Biochemist: A methionine sits in a loop beside the helices of this site on EspC, an excreted virulence factor from Micromonospora.

The target sequence: MPPLSLQPLPRPGCREALAVIDRYVRSAGSTELSQQAAAMEAYQGMMRASSAAEGAVKTVTVDLSRDFQNMGFILSGMVFGDYAEAQAKTSRDAQTLRDVCASHDN

The starting nanobody, numbered sequentially along the chain: QVQLVESGGGLVQAGGSLRLSCAASGSVSSIAVMGWYRQAPGKERELVAAIIIESGKLYYADSVKGRFTISRDNAKNTVYLQMNSLKPEDTAVYYCAALMSNTFLPYWGQGTQVTVSS

The two are predicted to dock like this:
């Protein structure tokens, strides 16, 4: 009589990565300084999540870490970029993360 | 934690060439971006060219595309700006800068004057 599994185990990296997104949304604020700090923290958190991740979760968490890094580079003024478009890409990749983390390996 | 030393500036006639060098020392393993920025009298500092260290991705201002080339010597932690077909409007103080990966803090060199005469 095997134990009943009511839920599959969380995919590695998903809990941490989703928490990074949630914290970023709550902490970014309206100033460039607060936005840059939030992007830095999100970059670092997403790097940690990606180190634990596998498969599609690893792909999207790596993409998100690069998204947050690029936002920080643009806010620093050290590279060219459209910040609004960088935010939009991050939002799309965040949705991909939610989708990937909500799906189970079939 | 990072020191940047620029060299190669000077006076040159329009149509001429110069090559700038920027040597980085100190905590160089933490550098995420290196680039060249310029400020002409009465104008704001502007990005000229930059390189993302990890990926090698390059950025150029539209005003310098096709004329300027940024490159990097990884062994020496040095970036170069080859400036060809120079114009009087390229006259400025050119600064090397480095952006640190985990703090997003920029470090700046002291700058080198480039003067392009007609």
């Amino acid at each position: 009589m095997p134990p009943l599994s009511l839920q599959p185990l969380p995919r590695p990296g998903c809990r941490e990565a989703l928490a990074v997104i949630d914290r970023y949304v709550r902490s970014a604020g309206s100033t460039e300084l607060s936005q840059q700090a939030a992007a830095m923290e999100a970059y670092q958190g997403m790097m940690r999540a990606s180190s634990a991740a596998e498969g599609a979760v690893k792909t999207v968490t790596v993409d998100l870490s690069r998204d947050f890094q690029n936002m920080g580079f643009i806010l620093s003024g050290m590279v060219f970029g459209d910040y609004a478009e960088a935010q939009a890409k991050t939002s799309r990749d965040a949705q991909t993360l939610r989708d990937v983390c909500a799906s189970h390996d079939n | 934690q990072v020191q940047l030393v620029e060299s190669g500036g000077g006076l040159v006639q329009a149509g001429g060439s110069l090559r700038l060098s920027c040597a980085a020392s100190g905590s160089v393993s933490s550098i995420a971006v290196m680039g060249w920025y310029r400020q002409a009298p009465g104008k704001e500092r502007e990005l000229v060219a930059a390189i993302i260290i990890e990926s090698g991705k390059l950025y150029y201002a539209d005003s310098v595309k096709g004329r300027f080339t940024i490159s990097r010597d990884n062994a020496k932690n040095t970036v170069y700006l080859q400036m060809n077909s120079l114009k009087p409007e390229d006259t400025a103080v050119y600064y090397c800068a480095a952006l640190m990966s985990n703090t997003f803090l920029p470090y700046w060199g002291q700058g080198t004057q480039v003067t392009v005469s007609s």

Structural biologist: That is the target's M78, followed by V79 and F80, with F73 on a nearby helix. None of these binders has been made or tested, so structures and binding effects alike are predictions. Each step changes the binder and is compared with the parent sequence, the best so far.

Biochemist: Does P106G give the target a stronger partner?

Structural biologist: No, a much weaker one is predicted. P106 in CDR3 rests against the target's M78, and the glycine variant has no reliable pose. Glycine probably sacrifices both that packing and loop rigidity.

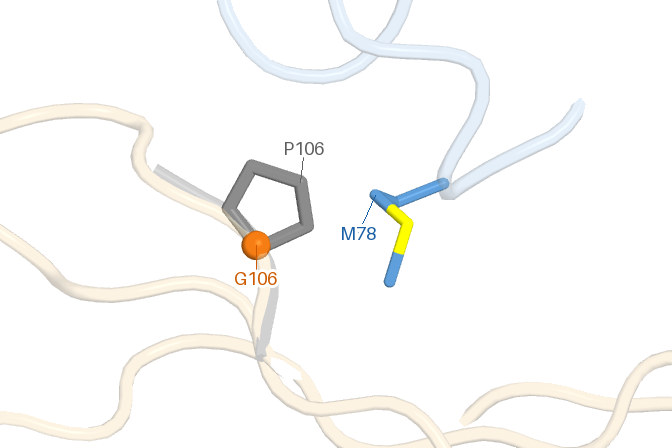
P106G overlaid on the parent's pose near M78, with the old side chain gray, the new residue orange and the target blue. In every panel, a dashed line is a polar contact in that particular model; the discussion ignores those that don't recur across predictions.

Biochemist: Would you expect V33F to loosen the hold?

Structural biologist: Yes, greatly, in the model. V33 in CDR1 lies against the target's F73 and V79. With phenylalanine no dependable pose emerges, suggesting too little room for a ring.

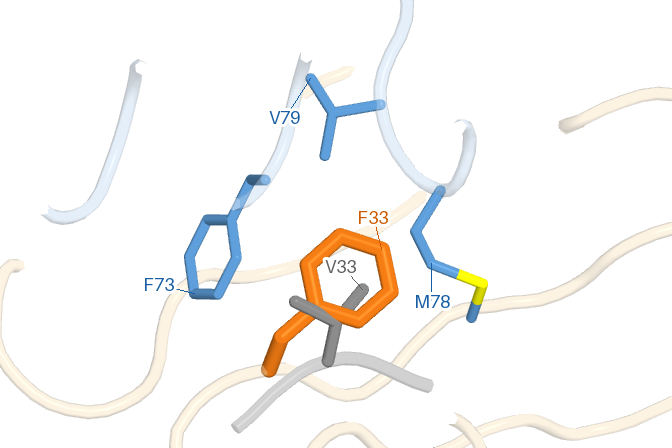
V33F beside the target's F73, M78 and V79.

Biochemist: Suppose Y59V were present. Would the binder be poorer?

Structural biologist: Yes, far poorer by prediction. Y59 in CDR2 covers the target's V79 and F80. Valine leaves the pose uncertain, perhaps because it cannot reach across them.

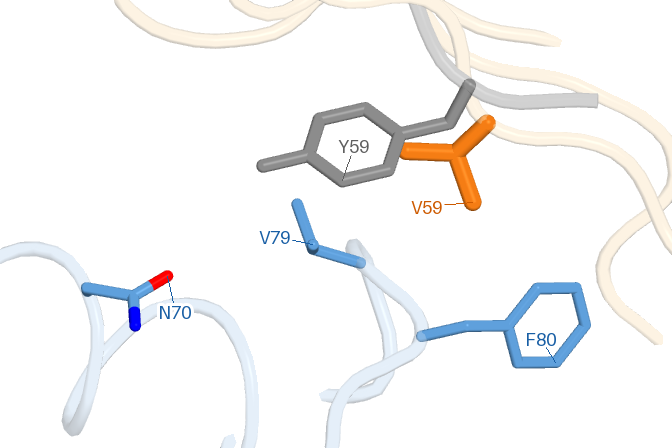
Y59V beside the target's N70, V79 and F80.

Biochemist: If we make A50V, do we lose affinity?

Structural biologist: Yes, predicted affinity falls sharply. A50 in CDR2 only grazes the target's M78. Valine yields no convincing pose, so that small gap may not accept a branched side chain.

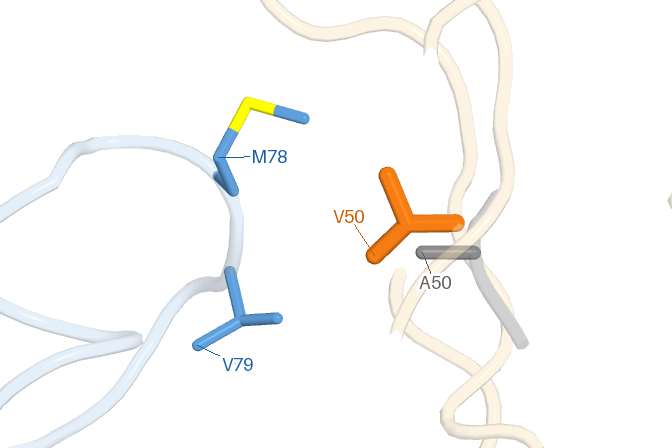
A50V beside the target's M78 and V79.

Biochemist: How would A32I affect the interaction?

Structural biologist: It is predicted to weaken it. A32 in CDR1 contacts the target's F73, while the isoleucine variant cannot be placed confidently. Isoleucine may be too bulky there.

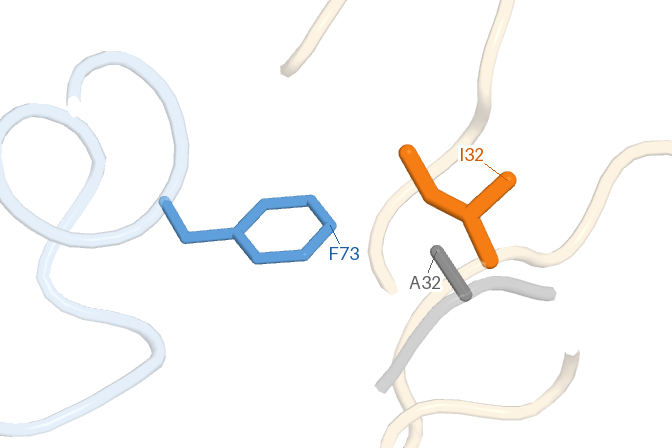
A32I beside the target's F73.

Biochemist: What does Y59N do to the strength of the complex?

Structural biologist: It weakens the modelled complex, leaving no trustworthy pose. A short polar amide is presumably a poor substitute for tyrosine's ring over the target's hydrophobic V79 and F80.

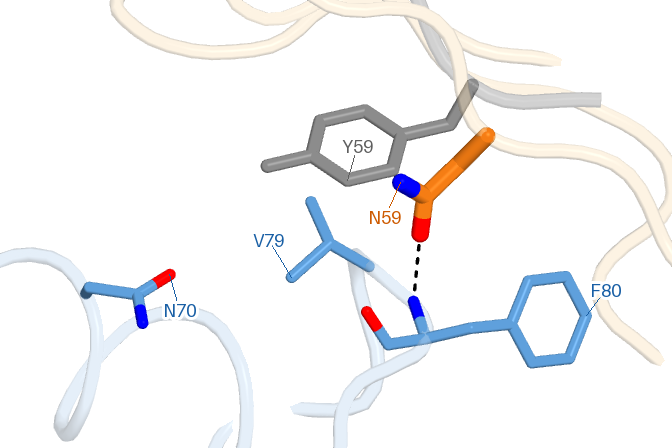
Y59N beside the target's N70, V79 and F80.

Biochemist: Do S101T and T103S together make a stronger partner?

Structural biologist: Yes, a stronger one is predicted, and both carry forward. These CDR3 residues only skim the target: position 101 brushes Y43 and now also M40, while 103 brushes M40 before and after.

Elsewhere, the binder's V33 trades V79 for M78, its L47 gains M78, and its Y37 gains a hydrogen bond to the backbone of G77. Its W108 leaves M78, and its N102 loses a backbone hydrogen bond to Q44. The interface may be settling differently, but neither change can be credited alone.

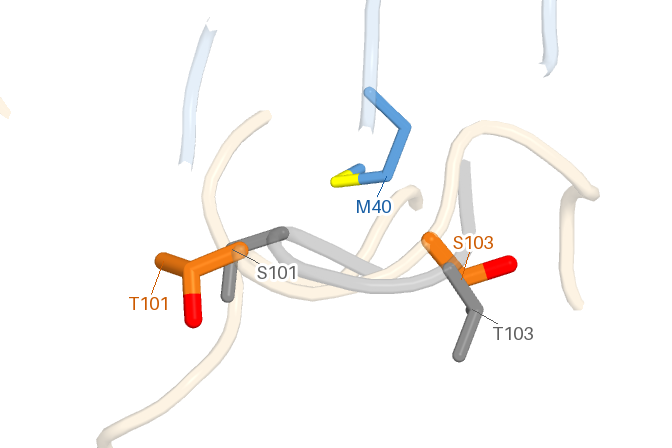
S101T and T103S with the target's M40.

Biochemist: Would you expect L99F to loosen the hold?

Structural biologist: Yes, the computed hold loosens greatly. L99 in CDR3 nestles against the target's F73, S76 and M78. Phenylalanine gives no reliable pose, plausibly because its rigid ring crowds them.

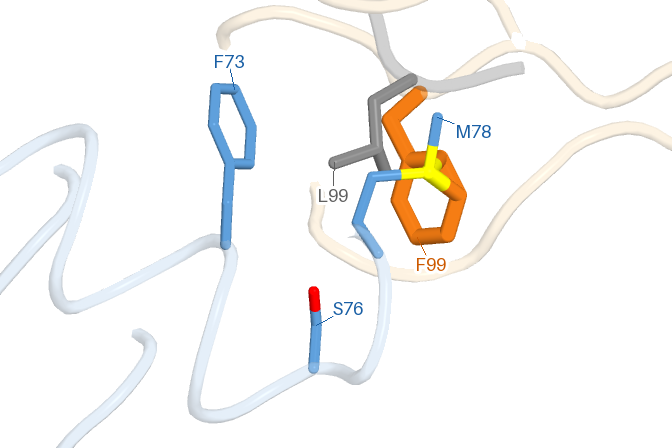
L99F beside the target's F73, S76 and M78.

Biochemist: Suppose we had Y59W. Would that be a poorer binder?

Structural biologist: Yes, a far poorer one is expected. Tyrosine's fit on the target's V79 and F80 gives way to an uncertain pose. Since smaller residues also lose, shape seems to matter beyond being aromatic.

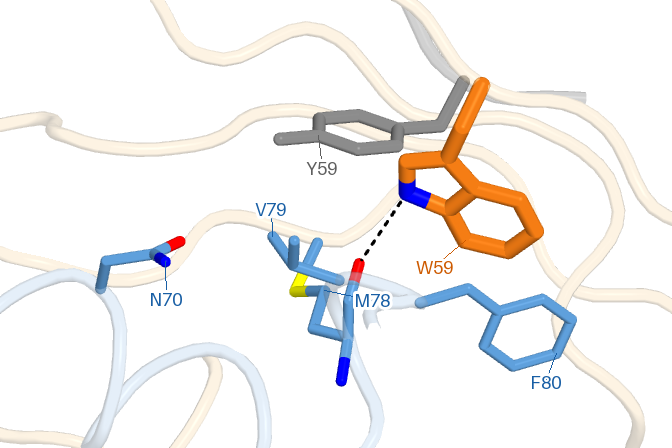
Y59W beside the target's N70, M78, V79 and F80.

Biochemist: With L99T, do we lose affinity?

Structural biologist: Yes, predicted affinity drops steeply, without a credible pose. Shorter, more polar threonine probably underfills the space leucine occupies between the target's F73, S76 and M78.

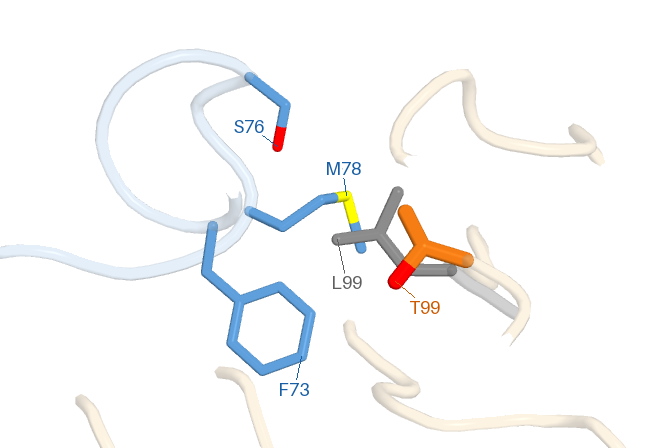
L99T beside the target's F73, S76 and M78.

Biochemist: How would G35H with Y59L alter the interaction?

Structural biologist: They would weaken it greatly in the model, and no pose is dependable. G35 in CDR1 just reaches the target's M78, which histidine might crowd, while leucine removes the ring over V79 and F80. Either could be responsible.

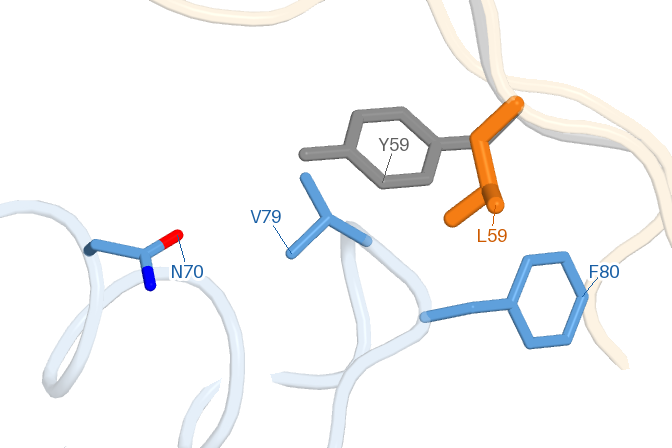
Y59L overlaid on the parent's pose, with the target's N70, V79 and F80.

Biochemist: What does F104L do to the complex?

Structural biologist: It is predicted to weaken it. F104 in CDR3 spans the target's helical Q36, A39, M40, Q69, G72 and F73. Leucine instead meets L33, Q36 and A37, with a backbone hydrogen bond to Q36. That apparently cannot replace the ring's broad coverage.

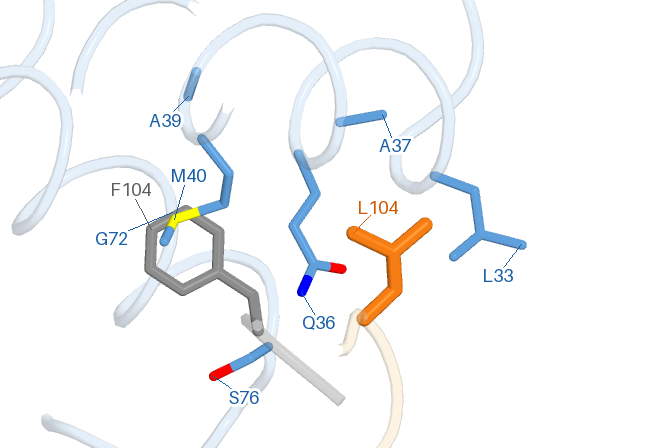
F104L with the target's L33, Q36, A37, A39, M40, G72 and S76.

Biochemist: Does I52R with A97S offer a stronger partner?

Structural biologist: No, a much weaker one by prediction, with no settled pose. I52 in CDR2 leans on the target's F73, and A97 in CDR3 on M78. Both changes put polar groups at hydrophobic contacts, a likely cost, though their shares are unknown.

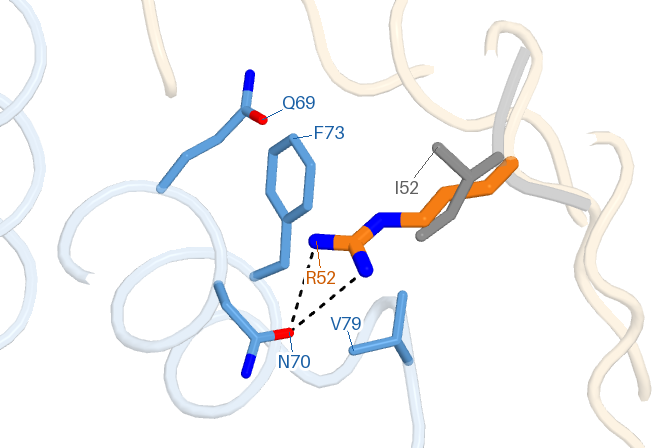
I52R beside the target's Q69, N70, F73 and V79.

Biochemist: Would you expect A32T to loosen the hold?

Structural biologist: No, it tightens the predicted hold and joins the parent sequence. Alanine and threonine both touch the target's F73, so the contacts don't explain the gain. Threonine may add modest bulk where isoleucine, in an earlier parent, added too much.

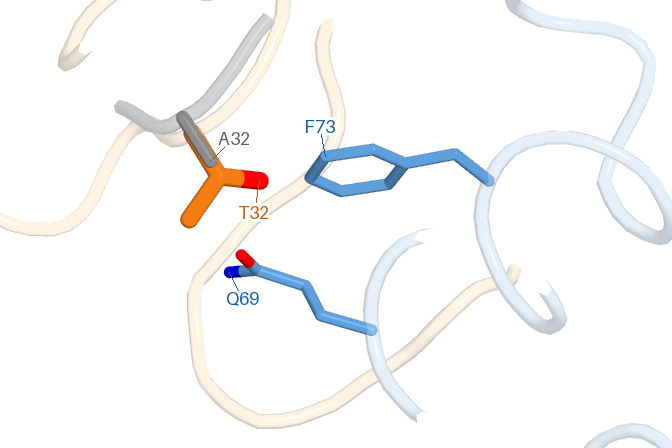
A32T beside the target's Q69 and F73.

Biochemist: Suppose L105D were present. Would binding be poorer?

Structural biologist: No, it is predicted to be better, so we keep it. L105 in CDR3 only brushes the target's L33 and Q36, and aspartate makes no lasting contact. A charge may suit a probably exposed position, but that is an inference.

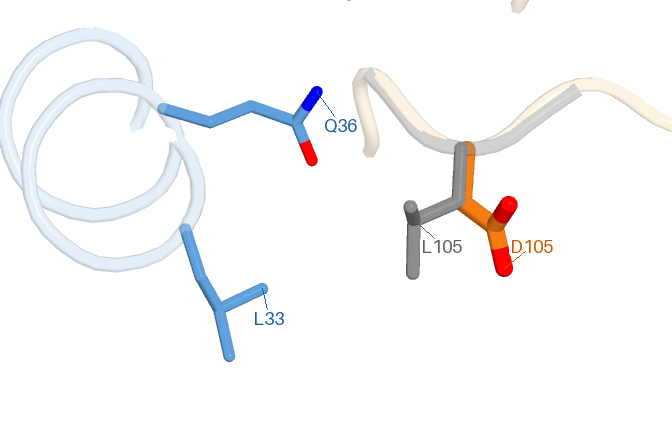
L105D with the target's L33 and Q36.

Biochemist: If we make V33A, do we lose affinity?

Structural biologist: Yes, computed affinity falls. Valine touches the target's F73 and M78, alanine only F73. The binder's A97 and P106 also lose M78, and its L99 loses S76. Its A50 gains M78 and its T101 a backbone hydrogen bond to Q44, apparently without compensating. Valine seems the best size of those tried.

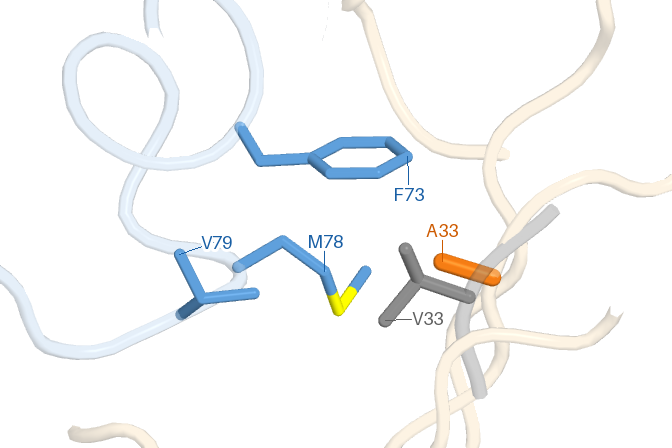
V33A beside the target's F73, M78 and V79.

Biochemist: Which design comes out best?

Structural biologist: The one carrying A32T, S101T, T103S and L105D. It is predicted to bind far better than the start, with a confidently modelled interface.

Its sequence: QVQLVESGGGLVQAGGSLRLSCAASGSVSSITVMGWYRQAPGKERELVAAIIIESGKLYYADSVKGRFTISRDNAKNTVYLQMNSLKPEDTAVYYCAALMTNSFDPYWGQGTQVTVSS

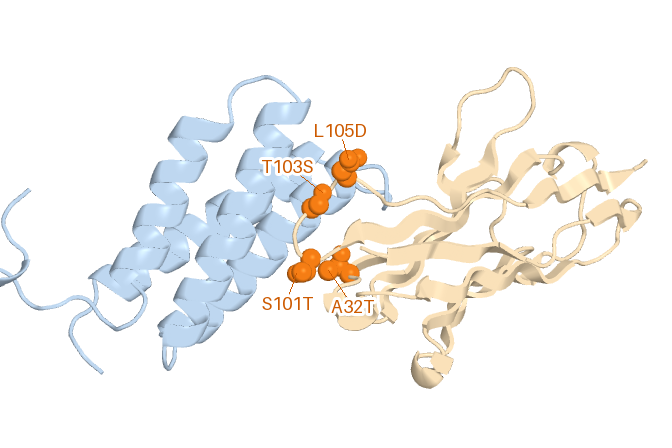
The final complex, with the target pale blue, the binder pale orange and side chains differing from the start as orange spheres.

Biochemist: What does this target want from a binder?

Structural biologist: The predictions favor closely fitted hydrophobic packing around its F73 and M78. The binder's V33 and L99 touch both and prefer medium aliphatic side chains. Its T32 and I52 also meet F73, while Y37, L47, A97 and P106 surround M78.

Tyrosine at binder position 59 covers the target's V79 and F80, helped by L47 and A61, and phenylalanine at 104 spans the helices. Polar anchors come from the binder's Y37, bonded to the G77 backbone, and its E54, in a salt bridge with R66.

The predictions discourage enlarging or shrinking binder positions 33 and 99, adding bulk at 32 beyond threonine or at 50, replacing the rings at 59 and 104, and putting glycine at 106. They favor small polar residues on the rim, with threonine at 101, serine at 103 and aspartate at 105.